Side-chain changes in a nanobody against an ArsR regulatory protein

The target is an ArsR regulatory protein from Actinomycetes, possibly one domain of it: MPEEVLAIINAIGNSARTEMLRHLSSRAMSTRELADAVGVEHSRILRHLAVLEDLDLVVADHPRGQRRGVGRVVLWTTNRKRVEELGRRWTDYATSRRPSSAAQD

The starting design is a 118-residue nanobody: QVQLVESGGGLVQAGGSLRLSCAASGSLSSFAAVGWYRQAPGKQRDFLAVIFNTDRTNYADSVKGRFTISRDNAKNTAYLQMNSLKVEDTAVYYCAAWRSGKDATDYWGQGTQVTVSS

In silico complex, binder last:
């Protein structure tokens, strides 16, 4: 299984992370807004965002080095292009269609 | 490796306008976001504006309505249109571009000086 297909399975195999992606597609949101919208504790939102960001599925309105500071609120949005790409790669794998960079079995 | 180069800074009278450009040596569309920051001497780097790869934008309250971020992916260039400039807008202006991802690197330009005279 290609690493990128495994990555999307691990990301979307969690209902909270899938709901976060849906909310962040409609508007940019803070971690507190996300916690309220998804109905989970703020610390869980932070851990989910870390997983999603490492997979390039969400993007912050500040680069990593600029997120700290008094009163700074970071807003998040879904990286639509990346979500669509991973979804396409998952679909291609699941239907035995070959992406250009993978070998067929 | 992508390089960012800002241009369009200079001296301008209060009430005037400037358009800053941020030229990327590679594909600007490969970034999840592109943003503008500024830093006056002795101050921390301030956020101004961001444009996401979805073309959604966000602005700091201090510049909302006066500054407009945009991009032209065909030219690999982002822009900051600055209107109604104030002496308080005097700073070095930086563009930044970033991706998400485990090993993502933030990219910064060298900065361009904007000086607003009264």
């Amino acid at each position: 299984m290609p690493e990128e297909v495994l990555a999307i399975i691990n990301a979307i195999g969690n209902s909270a992370r899938t709901e976060m992606l849906r909310h962040l597609s409609s508007r940019a949101m803070s971690t507190r807004e996300l916690a309220d919208a998804v109905g989970v504790e703020h610390s869980r939102i932070l851990r989910h965002l870390a997983v999603l960001e490492d997979l390039d599925l969400v993007v912050a309105d500040h680069p990593r080095g600029q997120r700290r500071g008094v009163g700074r609120v970071v807003l998040w949005t879904t990286n639509r292009k990346r979500v669509e790409e991973l979804g396409r790669r998952w679909t291609d794998y699941a239907t035995s269609r070959r992406p250009s960079s993978a070998a067929q079995d | 490796q992508v390089q960012l180069v800002e241009s369009g800074g200079g001296l301008v009278q209060a009430g005037g306008s400037l358009r800053l450009s941020c030229a990327a040596s590679g594909s600007l569309s490969s970034f999840a976001a592109v943003g503008w920051y500024r830093q006056a001497p002795g101050k921390q780097r301030d956020f101004l504006a961001v444009i996401f790869n979805t073309d959604r934008t966000n602005y700091a309250d201090s510049v909302k309505g006066r500054f407009t971020i945009s991009r032209d992916n065909a030219k690999n260039t982002a822009y900051l249109q600055m209107n109604s400039l104030k002496v308080e807008d005097t700073a070095v202006y930086y563009c930044a571009a970033w991706r998400s991802g485990k090993d993502a690197t933030d990219y910064w330009g060298q900065g361009t000086q904007v000086t607003v005279s009264s």

Numbering runs sequentially along each chain, with no antibody scheme. All structures here, and every gain, loss or tie, are computed estimates rather than measurements.

The nanobody sits across the target's Val59–Ala60 strand and the loop after it. Its Ala32 and Phe52 cover target Val59, while Trp98 and framework residues Tyr37, Phe47 and Trp108 gather around target His62, Pro63 and Gln66. CDR3 also reaches the helix end at target Glu53 and Asp54. Each candidate is built on and compared with the parent, meaning the best design so far. Changes always refer to the nanobody.

1. Arg56Lys with Ser100Phe ranks far lower. In the parent, CDR2's Arg56 lies against target Arg27 and Ala28, and CDR3's Ser100 fits against target Glu53 and Asp56, hydrogen bonding to the Val58 backbone. The candidate has no reliable pose. A phenyl ring cannot make that bond and may crowd the site, though neither change is tested alone.

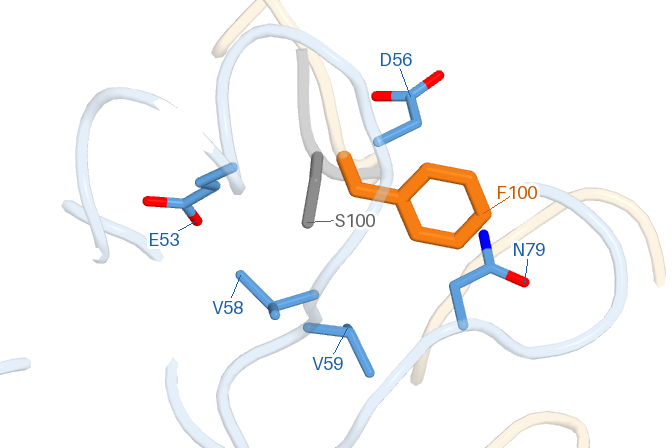
Ser100Phe near target Glu53, Asp56 and Val58, with the old side chain gray, the new one orange and target residues blue. Throughout, dashed lines are the polar contacts of just the one model drawn; the text counts only contacts that most of the models share.

2. Arg56His with Gly101Asn is disfavored by the calculation. The shorter His56 only grazes target Ala28. Asn101 rests on target Asp56 but loses glycine's backbone bonds to target Glu53 and Arg64, and the bonds from nanobody Lys102 and Asp106 go too. This suggests that a side chain at 101 reshapes CDR3.

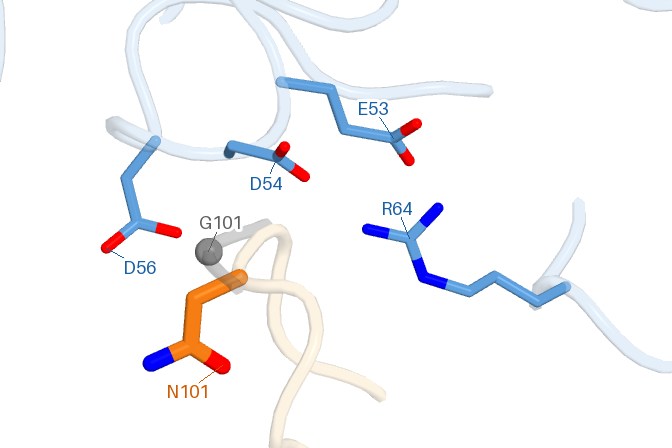
Gly101Asn beside target Glu53, Asp54, Asp56 and Arg64.

3. Val50Tyr, Arg56Lys, Trp98Gln and Ser100Tyr together rank much lower, and the model cannot place the nanobody with confidence. Trp98 normally bonds to the target's Ala60 backbone and covers Asp61 through Pro63, a surface glutamine could hardly match. Tyrosines also add bulk at 100 and at 50, where valine just brushes target Asp61. Any of these could contribute.

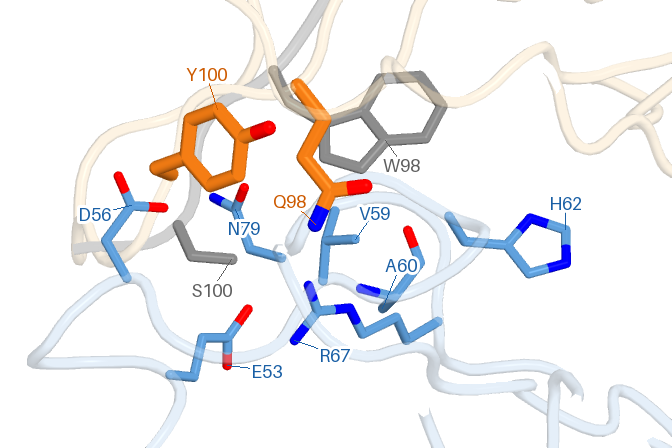
Trp98Gln and Ser100Tyr, laid onto the parent's pose, near target Asp56, Ala60 and His62.

4. The calculation strongly disfavors Asn53Glu, Trp98Ile, Gly101Asn and Lys102Arg combined. No dependable pose emerges. The changes touch CDR2's hydrogen bond to target Asn79, the indole over the central loop, and CDR3's backbone pairing with target Glu53 and Asp54, so the cause cannot be narrowed down.

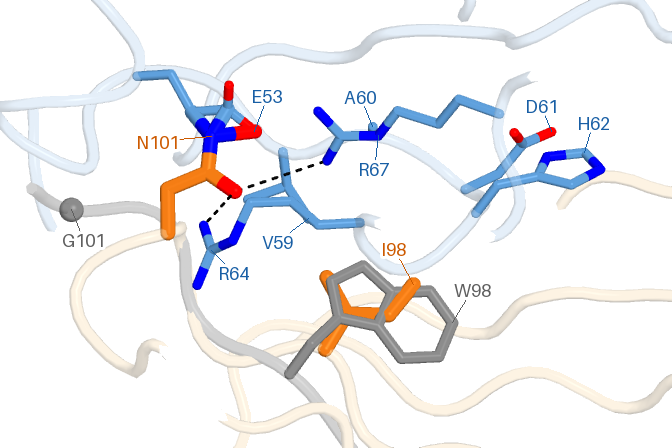
Trp98Ile and Gly101Asn with target Glu53, Ala60, His62 and Arg64.

5. Asp55Gly, Lys102Pro, Asp103Tyr and Ala104Ser give a candidate that ranks lower. Positions 55 and 103 make no lasting contact before or after, and Ser104 only skims target Arg64. Proline lacks a backbone NH, and Pro102 rests on target Asp54 without lysine's backbone bond. Nanobody Asp106 also loses its bond to target Arg64, which may share the blame.

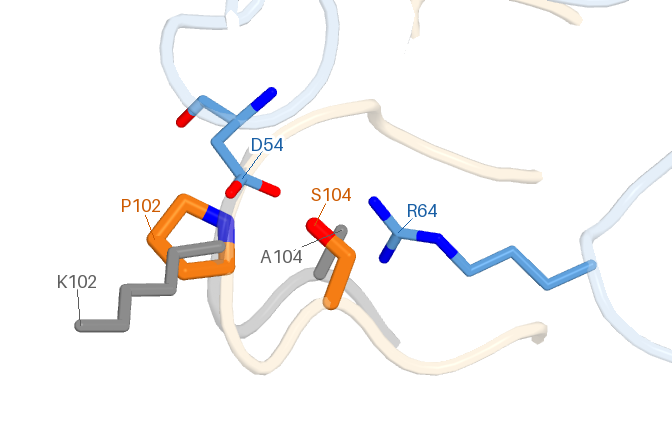
Lys102Pro and Ala104Ser near target Asp54 and Arg64.

6. With Ser29Ala and Ala32Leu in CDR1, the ranking is essentially unchanged. Position 29 stays off the target, and Leu32 sits on target Val59 as alanine does. Nanobody Phe52 trades contact with target Thr77 for Ala60. Leucine seems to fit here without adding anything, and the parent stays.

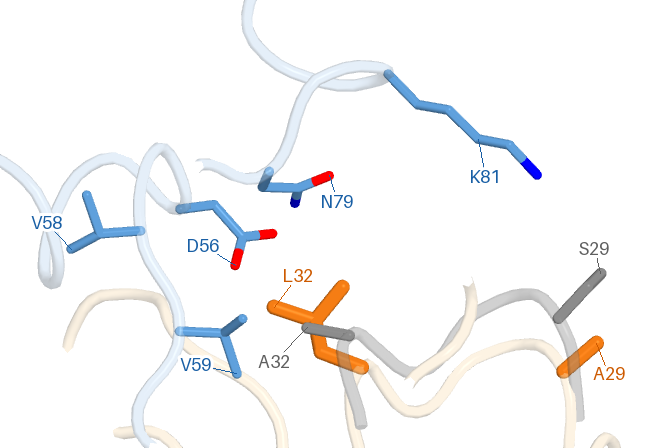
Ala32Leu and Ser29Ala, with target Val59, Asn79 and Lys81.

7. Arg56Lys with Arg99Lys comes out level with the parent and is not kept. Lys56 leaves target Arg27 and Ala28 to bond with the Ser25 backbone, while position 99 swaps a glancing contact with target Asp56 for one with Arg64. Both keep their charge. Lysine being tolerated at 56 points to Phe100 as the likelier problem in candidate 1.

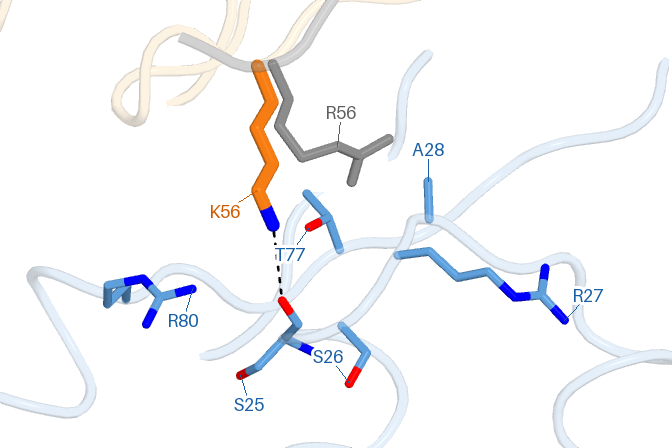
Arg56Lys beside target Ser25, Arg27 and Ala28.

8. Asn53Ser with Ser100Pro is favored by the calculation and becomes the parent. Ser53 gives up the contacts with target Asn79 and Lys81. Pro100 loses serine's hydrogen bonds but nestles against target Glu53, Asp56, Val58 and Val59. Nearby, nanobody Arg99 and Gly101 gain backbone bonds to target Arg64 and Asp56, respectively. A better-seated CDR3 is plausible, though the two changes are not separated.

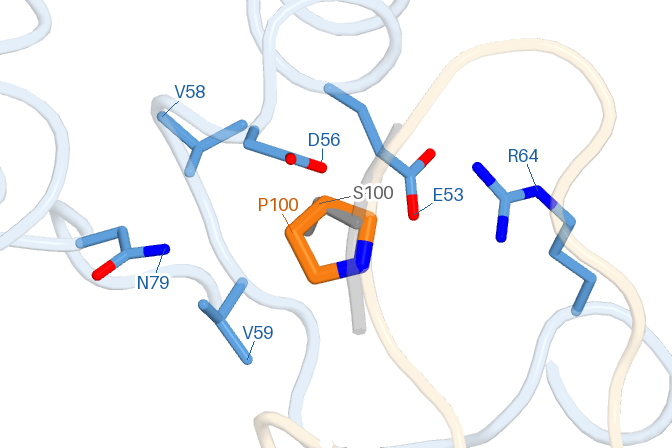
Ser100Pro among target Glu53, Asp56, Val58 and Val59.

9. Ala32Val alone ranks far lower. Valine still touches target Val59, but nanobody Arg99 and Asp106 lose their new contacts with target Arg64. The contacts hardly explain so large a drop. Since leucine is tolerated in an earlier parent, branching close to the backbone may matter more than size.

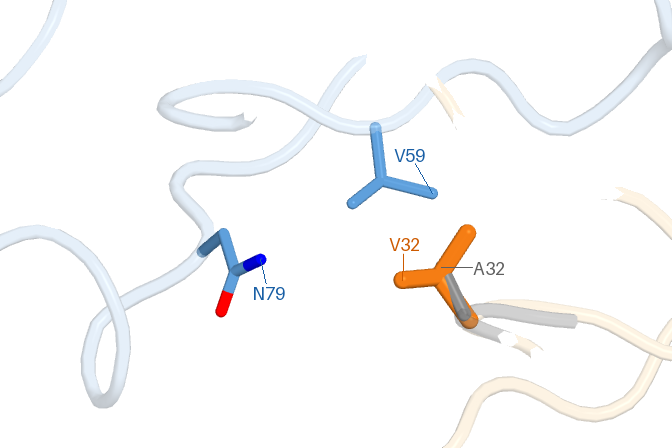
Ala32Val next to target Val59 and Asn79.

10. Pro100Gly, also alone, ranks higher and is carried forward. The proline's packing disappears, and Gly100 makes a backbone bond to target Asp56 as Gly101 loses its own. Nanobody Phe52 regains target Thr77. Glycine restores an NH and allows more backbone angles, which apparently suits this turn better than filling space does.

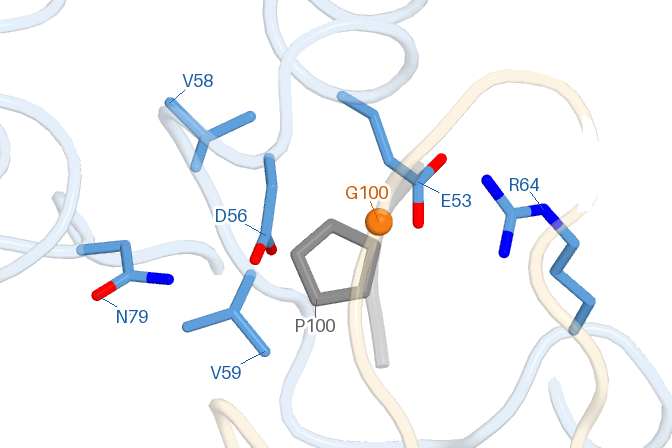
Pro100Gly with target Glu53, Asp56, Val58 and Val59.

11. The calculation disfavors Val50Asn with Asn58Trp, both in CDR2. Asn50 bonds to the target's Asp61 backbone and Trp58 lies on target Leu75, where the old residues make only faint contact. Nanobody Asp106 even gains a salt bridge to target Arg64, although Phe52 loses target Thr77. The mostly richer contacts do not account for the result.

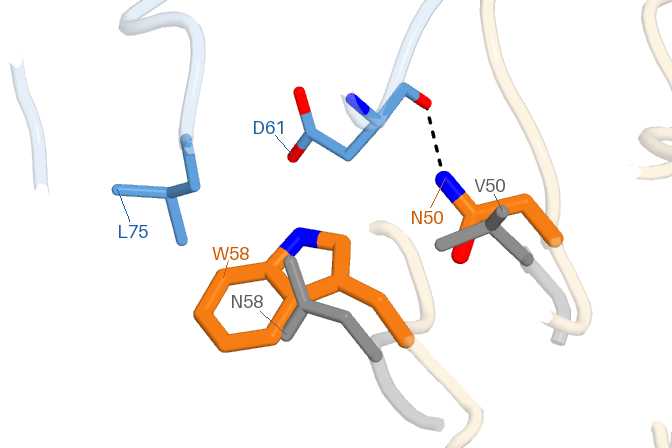
Asn58Trp and Val50Asn near target Asp61 and Leu75.

12. Ala32Met with Asp106Thr ranks much lower. Met32 still meets target Val59. Thr106 keeps target Pro63 but loses aspartate's bonds to the Arg64 and Gly65 backbone, and nanobody Tyr37 loses its bond to target His62. A carboxylate probably suits this arginine-rich loop better than a short neutral group, although methionine may also cost something.

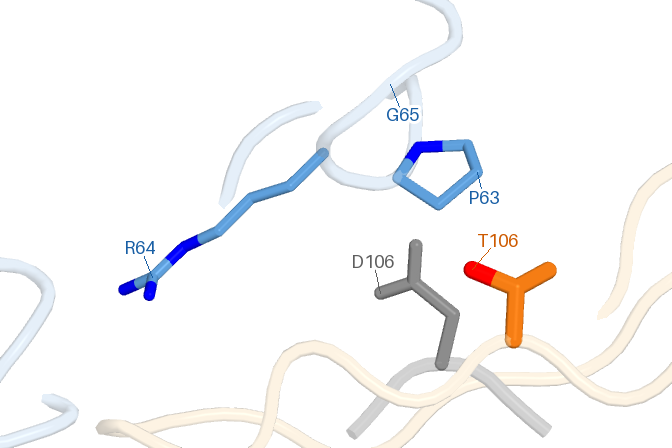
Asp106Thr against target Pro63, Arg64 and Gly65.

13. Val50Leu makes no real difference to the ranking. The longer leucine reaches target Asp61 more fully, while nanobody Phe52 slips off target Thr77. Hydrocarbon against an acidic residue presumably offers little, and valine stays.

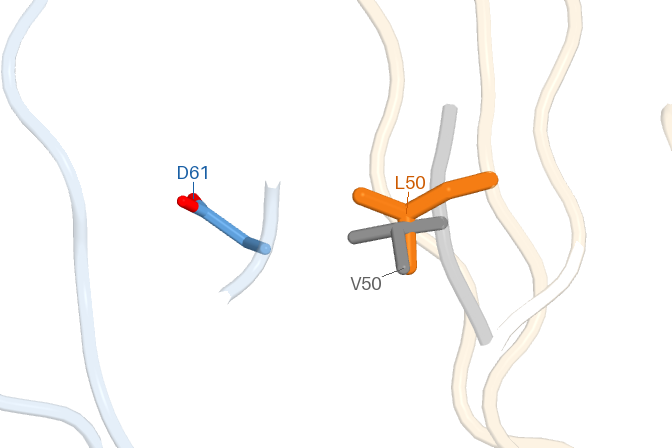
Val50Leu beside target Asp61.

14. Trp98Tyr with Gly101Tyr is strongly disfavored, leaving no trustworthy pose. Tyr98 is aromatic but lacks the indole NH that can donate to the target's Ala60 backbone. Tyr101 puts a ring where glycine pairs closely with the backbone of target Glu53. Either could unseat CDR3.

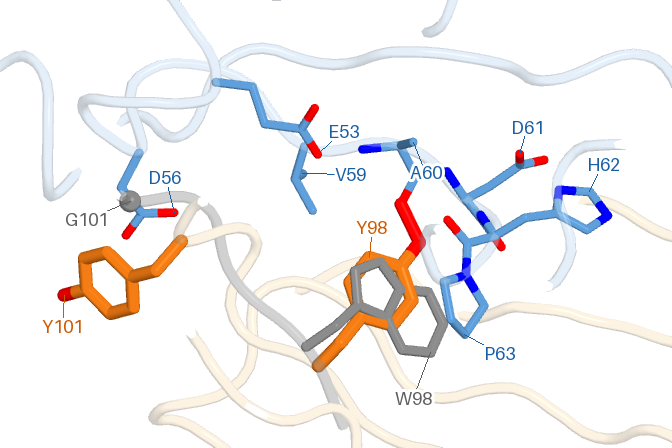
Trp98Tyr and Gly101Tyr near target Glu53, Ala60 and His62.

15. Phe52Trp, Gly100His, Gly101His and Asp106Trp rank far below the parent, with the binding mode unresolved. Phe52 normally spans target Val59, Asp61 and Thr77, and the other positions supply hydrogen bonds to the target. Every replacement is larger, so crowding and lost bonds are both plausible.

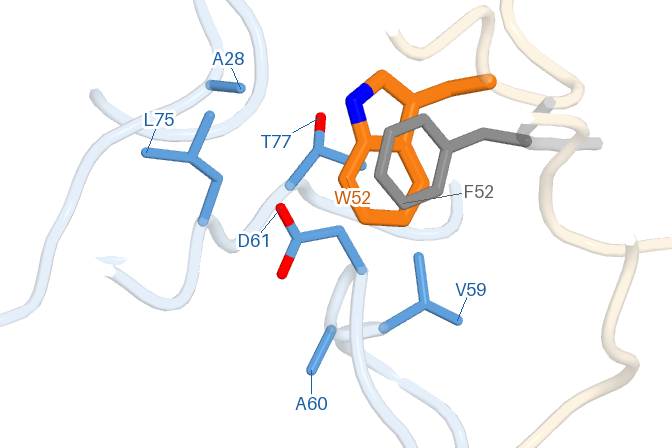
Phe52Trp among target Val59, Asp61 and Thr77.

16. Ala32Leu, Phe52Val, Arg99Gln and Asp106Trp are heavily disfavored as a set. The pose is too uncertain to read contacts from. Valine would cover less of the target strand than Phe52, and Trp106 removes the carboxylate facing target Arg64 and Gly65. These look likelier causes than Leu32 or Gln99, as leucine is tolerated earlier and Arg99 bonds through its backbone.

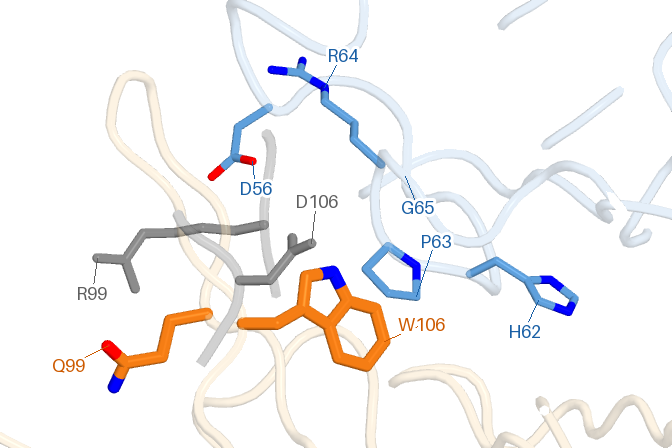
Asp106Trp and Arg99Gln near target Pro63, Arg64 and Gly65.

17. Ser53Gln, Thr54Ser, Gly100Ser and Ala104Ser together rank lower. The CDR2 pair lose their faint contacts with target Asn79 and Arg80, while Ser104 gains a bond to target Arg64. Ser100 bonds to the target's Val58 backbone but drops glycine's bond to Asp56. That fits a preference for glycine at 100 without isolating it.

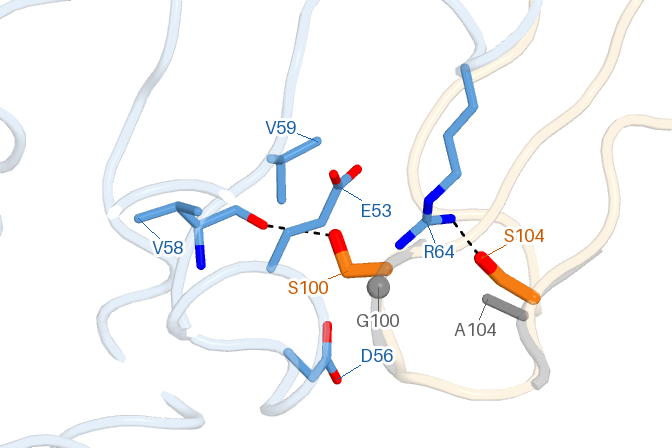
Gly100Ser and Ala104Ser with target Asp56, Val58 and Arg64.

18. Ser53Asn, Lys102Pro, Ala104Tyr and Asp106Glu rank higher, and all are kept. Asn53 recovers its bond to target Asn79 and adds a backbone bond to Lys81. Tyr104 lies along target Arg64 and bonds to its backbone, a natural pairing for an aromatic ring and an arginine. Glu106 keeps target Pro63 and the Arg64 backbone bond, though not the one to Gly65. These gains apparently outweigh Pro102 barely reaching target Asp54, nanobody Arg99 losing its bond, and framework Arg71 approaching the like-charged target Lys81. No single change can take the credit.

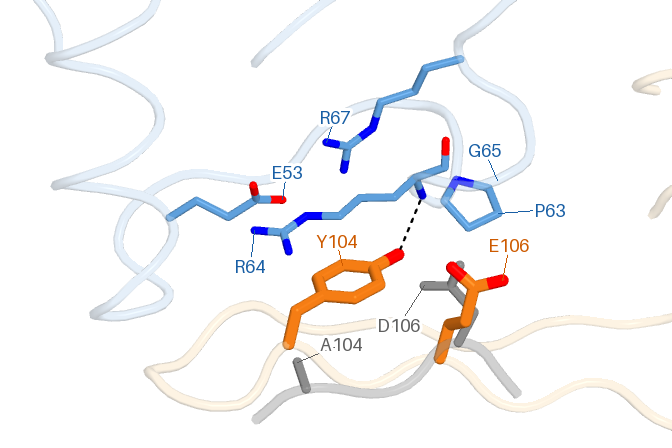
Asp106Glu and Ala104Tyr beside target Pro63, Arg64 and Gly65.

Candidate 18 is the best overall, ranking far above the start with a confidently predicted interface. Its net changes are Ser100Gly, Lys102Pro, Ala104Tyr and Asp106Glu.

Its sequence is: QVQLVESGGGLVQAGGSLRLSCAASGSLSSFAAVGWYRQAPGKQRDFLAVIFNTDRTNYADSVKGRFTISRDNAKNTAYLQMNSLKVEDTAVYYCAAWRGGPDYTEYWGQGTQVTVSS

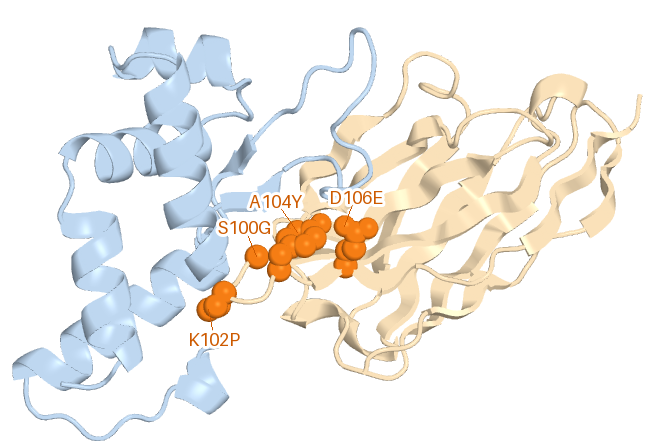
The whole final complex, with the target pale blue, the nanobody pale orange and side chains that differ from the start as orange spheres.

The predictions favor an aromatic surface over the target's Val59 to Gln66 stretch, supplied by nanobody Tyr37, Phe47, Phe52, Trp98 and Trp108. The framework members go untested, and Phe52 and Trp98 are replaced only alongside other changes, always with a much lower ranking. Near target Glu53 and Asp56, the calculation prefers glycines at nanobody 100 and 101, which bond through their backbones.

The target's Arg64 loop is best matched by an acidic residue at nanobody 106, joined in the top design by tyrosine at 104. Asparagine at nanobody 53 reaches target Asn79, and alanine at 32 is enough for target Val59. Predicted binding suffers with valine at 32, and in candidates that put aromatic rings at 100 or 101 or remove the acid at 106. Larger side chains at 50 and 58 add contacts but bring no computed gain.